The target was diadenosine tetraphosphate hydrolase from Bacteroidota, or possibly a single domain of it.

Target sequence: MKKFDTIEYLSVGTPKQREAFRVLSHHKIIELLAQYRPVLAGTFPLDIAVPGSDLDVLCYWQEAGHFKQHVTNSFSGFENFTLREVTINNQHTIITNFFADGLEVEVFGQNIPVKQQMAYRHMIIEYKILSKKGDNFRQQVIALKQSGLKTEPAFAQLLGIEGNPYTALLEFNV

Starting minibinder sequence: MKEEIVNIVNDSYRHLTDEPKPPPLDFDADLIEIPDDAKNIDIEITRKNGKLHFKVRILDEYGNVLKVYYISPDGKVTEE

Predicted structure:
Amino acid sequence: MKKFDTIEYLSVGTPKQREAFRVLSHHKIIELLAQYRPVLAGTFPLDIAVPGSDLDVLCYWQEAGHFKQHVTNSFSGFENFTLREVTINNQHTIITNFFADGLEVEVFGQNIPVKQQMAYRHMIIEYKILSKKGDNFRQQVIALKQSGLKTEPAFAQLLGIEGNPYTALLEFNV
Amino acid sequence: MKEEIVNIVNDSYRHLTDEPKPPPLDFDADLIEIPDDAKNIDIEITRKNGKLHFKVRILDEYGNVLKVYYISPDGKVTEE
Repeated sequence: MKKFDTIEYLSVGTPKQREAFRVLSHHKIIELLAQYRPVLAGTFPLDIAVPGSDLDVLCYWQEAGHFKQHVTNSFSGFENFTLREVTINNQHTIITNFFADGLEVEVFGQNIPVKQQMAYRHMIIEYKILSKKGDNFRQQVIALKQSGLKTEPAFAQLLGIEGNPYTALLEFNV
Repeated sequence: MKEEIVNIVNDSYRHLTDEPKPPPLDFDADLIEIPDDAKNIDIEITRKNGKLHFKVRILDEYGNVLKVYYISPDGKVTEE
């Protein structure tokens, strides 16, 4: 899948997607992360964002210390900048959050190529489902997210998928 | 888990302080207790006036906070 390799598709998308493009481009967020194979993932690429949704930028780092130093140098001047290191599913993860023009940006880096990261794999399957099911299904996903569900649980509920939504959705035959 | 916390703190100290090649931060990791049901860690790193502060959250498998520790720039460990 090459659609998400760049953010240019946002420039001709919905109003929320065009705003995301403008913010990311103005602050050169993707360009600042270029050495880490950045990919915008999550609800904005899929056009299922709700109030409070953030911009999720996935990164692949090889040396944690260098990545931490780079994101701190690049983004610590933004509003509400934070840096965290967490273990998610036994994977060392570095997360920084900040606000750019009122939109929250989350930079999420692992020592795994971006297209192998769970968030990317979820986005690809969710994209295929949305493409096949159409706008009525999209609006149902948005409604569940507005009610408080996260994206993968919302998809799993609408599709009748049992078990852990985050793993079961990856096996869904589109 | 204690070893992972020590490695993260020292790696961050090495890369995020203003001083090139600083010595490892001297803190007593034995003051950090790891509960039997601990599964994950979350370390928030703050730089204030060139000095690093660490907030260490020890989490269970559901993401609930079991313990919180602070590590100050001079290596003092306190529990929240």

All complexes were modelled, and the binding outcomes drawn from them were predicted rather than measured.

In the first round, our model estimated that D11A/E44M greatly diminished binding. In the parent sequence, D11 on the binder's first helix formed a salt bridge with target K68, and E44 on its first strand lay against target R84. The variant could not be placed reliably on the target. Removing acids beside these basic residues may have been responsible, although the replacements were not tested separately.

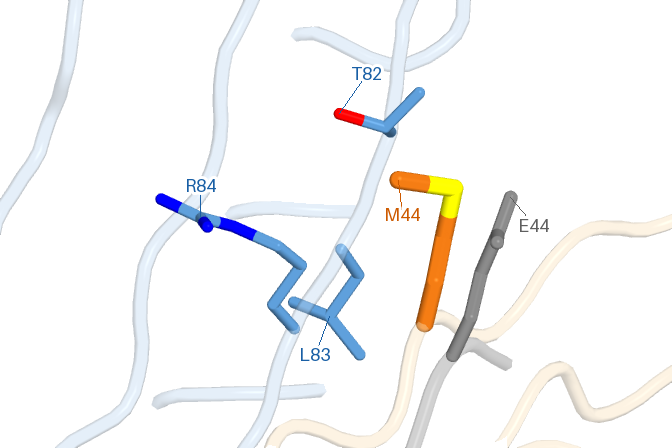
E44M, with the old side chain in gray, the new one in orange, and target T82, L83 and R84 in blue. Throughout, dashed lines are the polar contacts of just the one model drawn; a bond that most other predictions lack is treated as absent in the text.

The bottom line on S12H was far poorer predicted binding. The serine had hydrogen-bonded to target K68 and E85, and no dependable complex emerged without it. A bulky imidazole probably could not fit where the small hydroxyl had served.

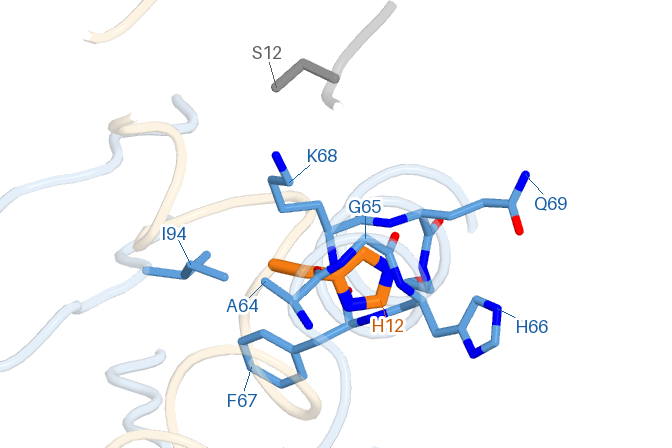
S12H laid onto the parent pose, with target residues including G65, K68 and Q69.

In the case of D11H, modelled binding suffered severely. Histidine removed the charge that had paired with target K68, and the binder's position became uncertain. The ring presumably made a poor partner for the lysine.

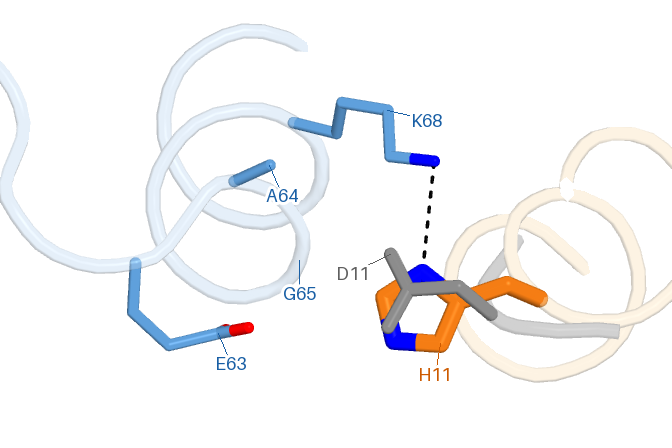
D11H with target E63, A64, G65 and K68.

Our model suggested that S12E/L16T/E44I strongly hindered recognition of the target. This round altered the serine bonded to target K68 and E85, the leucine resting against K68 and Q69, and the glutamate beside R84. A new acid near target E85 may have been repelled, but no trustworthy structure was available to check this. The starting design remained the parent sequence.

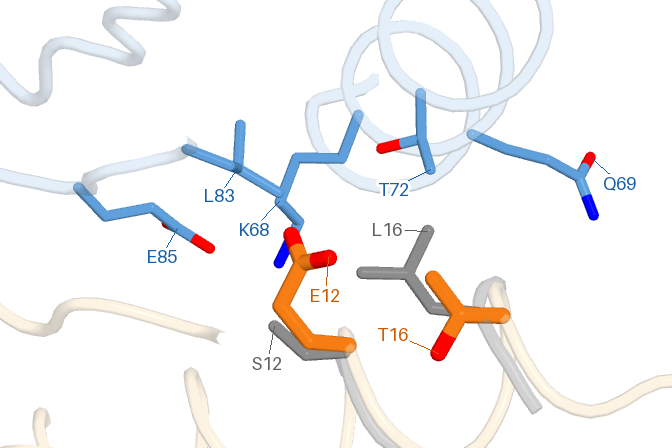
S12E and L16T laid onto the parent pose, with target K68, Q69, T72, L83 and E85.

R47S was predicted to improve binding and was carried forward. On the binder's first strand, the arginine had only grazed target T72, and the serine made no lasting contact. Elsewhere, binder H15 gained packing against target H66, while binder S12 lost its hydrogen bond to target E85. These shifts did not clearly explain the gain.

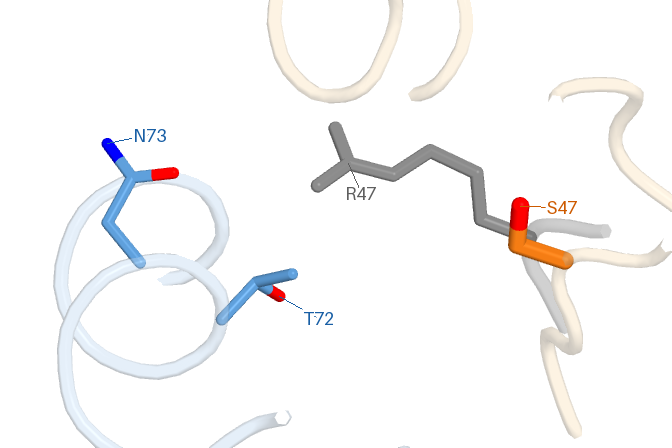
R47S with target T72 and N73.

As far as predicted binding went, H15Y/E44L was beneficial, and it entered the parent sequence. The tyrosine preserved the histidine's packing against target G65 and H66 and the backbone hydrogen bond to Q69, and it also packed against Q69, which binder L16 ceased to do. L44 lay against target R84 as the glutamate had, while binder R57 came close to that like-charged residue. A larger aromatic face on the target helix, or a nonpolar group along the arginine's aliphatic stem, could have supplied the benefit.

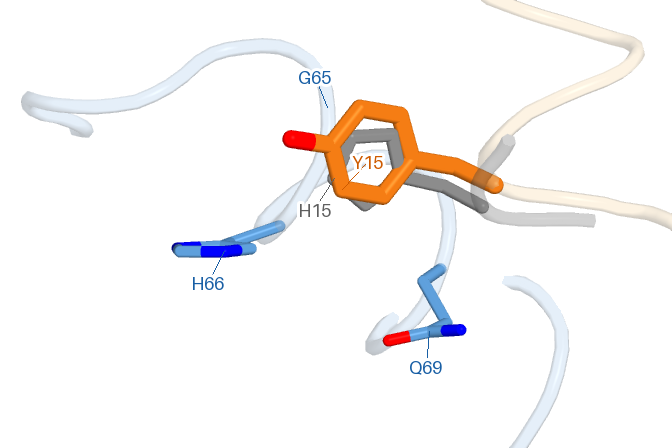
H15Y with target G65, H66 and Q69.

Our model estimated that D11N boosted binding, and this replacement was also kept. The salt bridge to target K68 became a hydrogen bond, and binder L16 regained its contact with target Q69. The aspartate had also been close to the acidic target E85, so the neutral amide plausibly relieved repulsion while still engaging the lysine. Alanine and histidine had removed the charge too, but neither preserved the aspartate's shape and hydrogen-bonding oxygen.

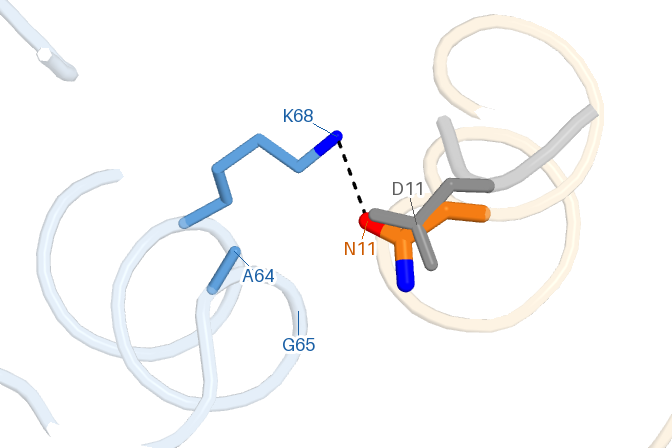
D11N with target A64, G65 and K68.

For N7K/N10Q/N64K, the upshot was essentially unaffected binding in the model, and the parent sequence stood. Binder positions 7 and 10 in the first helix and 64 in a loop had no persistent target contact before or after. Binder N11 gained a hydrogen bond to the backbone of target G65, while binder Y15 and N40 lost their packing against target Q69 and T87, respectively.

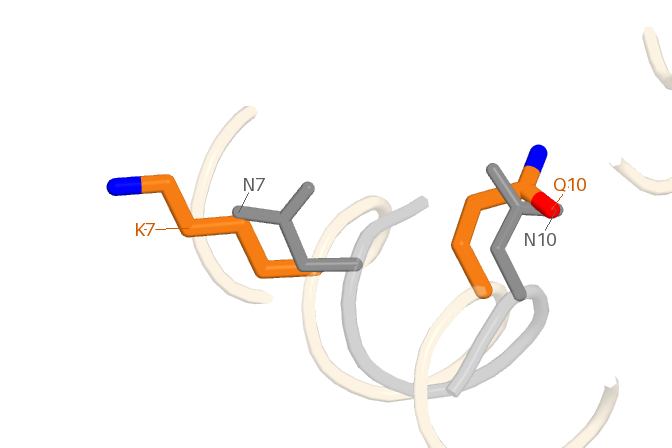
N7K and N10Q, with no target residue near enough to be drawn.

With R57K/N64K, predicted binding was about the same, and the pair was not retained. Lysine at position 57, on the binder's second strand, no longer approached target R84, and position 64 stayed out of contact. The proximity of the two arginines had apparently cost little.

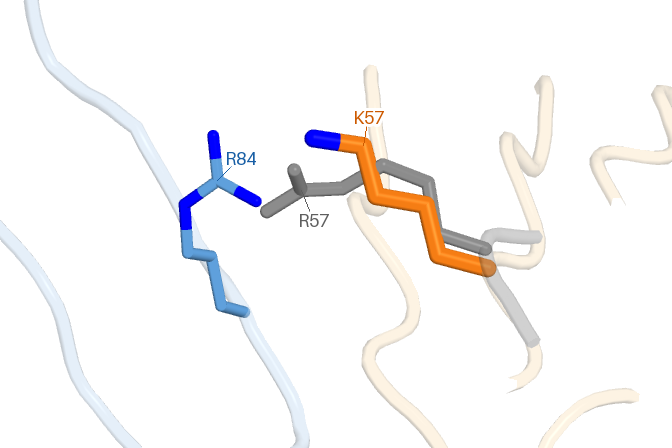
R57K with target R84.

Our model suggested that S47Q did not appreciably affect recognition of the target. Neither side chain engaged the target consistently, so the longer amide seemed to offer nothing, and serine stayed.

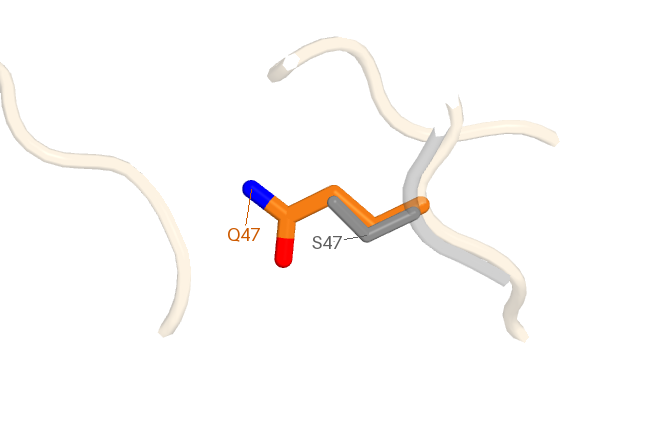
S47Q, with no target residue within drawing distance.

S72D was predicted to have essentially no effect on binding and was set aside. This site on the binder's third strand had no regular partner on the target as either serine or aspartate.

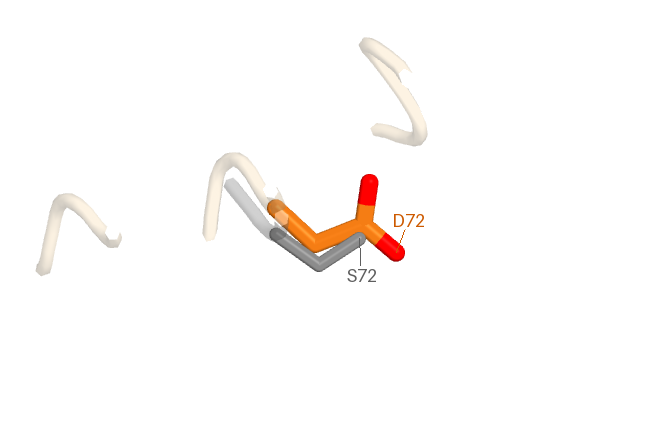
S72D, with no target residue close enough to appear.

As far as modelled binding went, S12D/L16Q/N40L was highly detrimental. In the parent sequence, S12 hydrogen-bonded to target K68, L16 lay against target K68 and Q69, and N40 touched target T87. The variant had no well-defined placement and was discarded. Added charge at position 12 or lost hydrophobicity at 16 were plausible causes, though N40L could not be excluded.

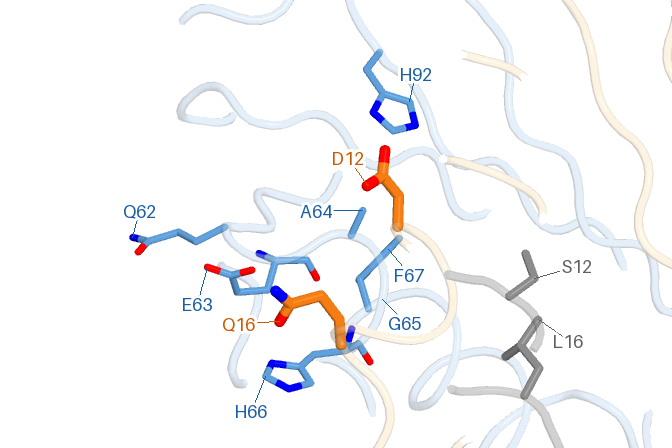
L16Q and S12D laid onto the parent pose, with target Q62 through F67 and H92.

Our model estimated that D37N/S72D left binding much as it was. Removing an acid from a binder loop and adding one to the third strand neither made nor broke a stable target contact, and the parent sequence was kept.

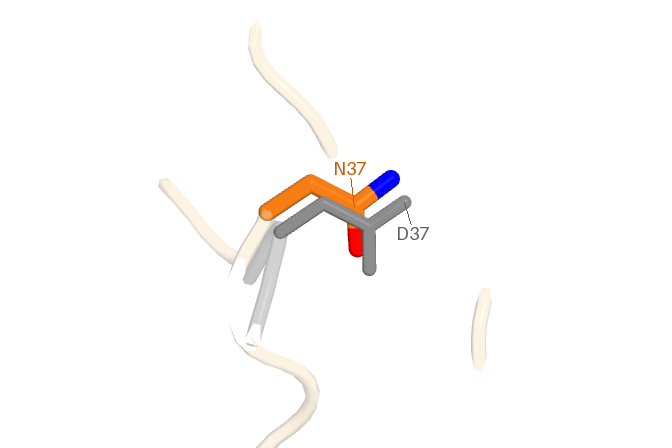
D37N, with no target residue near enough to be shown.

The verdict on I8H/N11I/I43Y was far poorer predicted binding, and it was dropped. Binder I8 had packed against target E85, I43 had paired with that residue's backbone, and N11 had bonded to target K68. Isoleucine could not supply the amide's hydrogen bond, and the new rings may have crowded E85, but the complex was too uncertain to separate these effects.

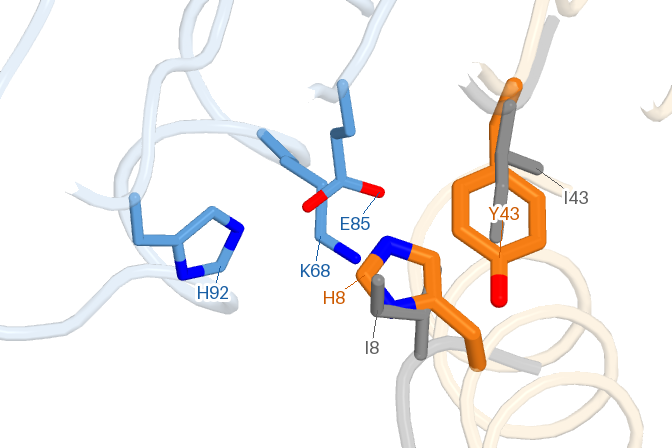
I43Y and I8H with target K68, E85 and H92.

On the matter of I8N/L44S/R57D, computed binding suffered greatly, and the parent sequence was unchanged. Polar side chains replaced the nonpolar ones lying against target E85 and R84, and no convincing arrangement was found. An aspartate at binder position 57 might have attracted target R84, but any such benefit appeared to be outweighed.

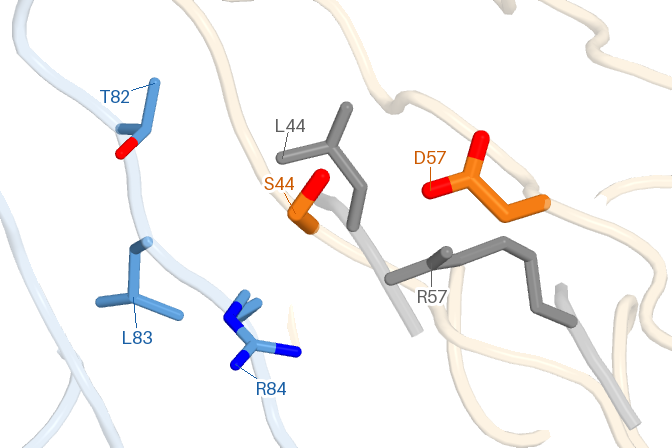
L44S and R57D with target T82, L83 and R84.

Our model suggested that I8E/S12N/I41F sharply hindered recognition, and it too was rejected. The parent residues had provided packing against target E85, a hydrogen bond to K68 and backbone pairing with T87, respectively. An acid facing E85 or extra bulk at binder position 12 could have been harmful, although the variant's contacts could not be established.

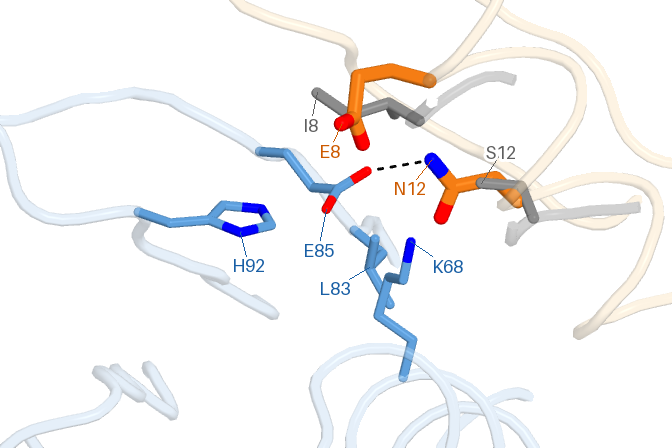
I8E and S12N with target K68, L83, E85 and H92.

N10Q/D18A/Y70H was predicted to improve binding and was adopted. These binder sites, in the first helix, a loop and the third strand, made no sustained target contact before or after. Binder N11 gained a hydrogen bond to the backbone of target G65, suggesting an indirect effect. That bond had also appeared with N7K/N10Q/N64K, where packing was lost and no benefit followed, so neither the bond nor any single replacement could be given the credit.

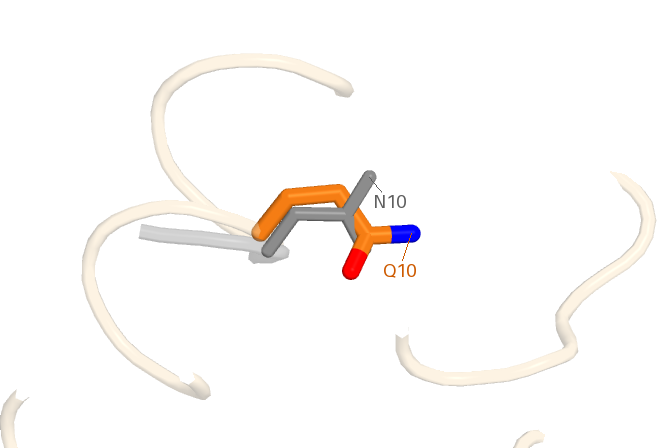
N10Q, with no target residue close enough to be drawn.

The best design overall carried N10Q/D11N/H15Y/D18A/E44L/R47S/Y70H and was predicted to bind far better than the starting design, through a confidently modelled interface.

Final sequence: MKEEIVNIVQNSYRYLTAEPKPPPLDFDADLIEIPDDAKNIDILITSKNGKLHFKVRILDEYGNVLKVYHISPDGKVTEE

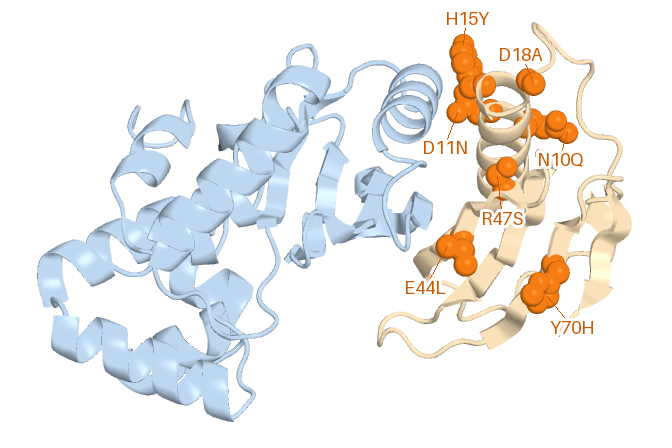
The final complex, with the target in pale blue, the binder in pale orange and side chains that differ from the start as orange spheres.

Taken together, the predictions favored a binder that paired one strand with a target strand and laid a helix against the neighbouring target helix. Binder I41, I43 and I45 formed backbone hydrogen bonds with target T87, E85 and L83, a role consistent with isoleucine's preference for strands. Target R84 was met by an acid, binder D42, which also touched target V86, and by the nonpolar binder L44. Positions 42 and 45 were never varied, nor was binder E4, whose hydrogen bond moved from target T87 to H92, so their preferences rested on the modelled contacts alone.

On the binder helix, the predictions favored nonpolar I8 against target E85, a neutral amide at position 11 for target K68 and G65, and a small hydroxyl at position 12 for K68. Aromatic Y15 and aliphatic L16 completed this face by covering target G65, H66, K68 and Q69. The predictions disfavored larger or acidic residues at binder position 12, and alanine, histidine or isoleucine at 11. Polar residues at 8 or 16, serine at 44 and aromatic rings at 41 or 43 also appeared best avoided, though they were tested only in combination. Replacements away from the interface were mostly neutral, and their occasional predicted gains had no clear explanation in the contacts.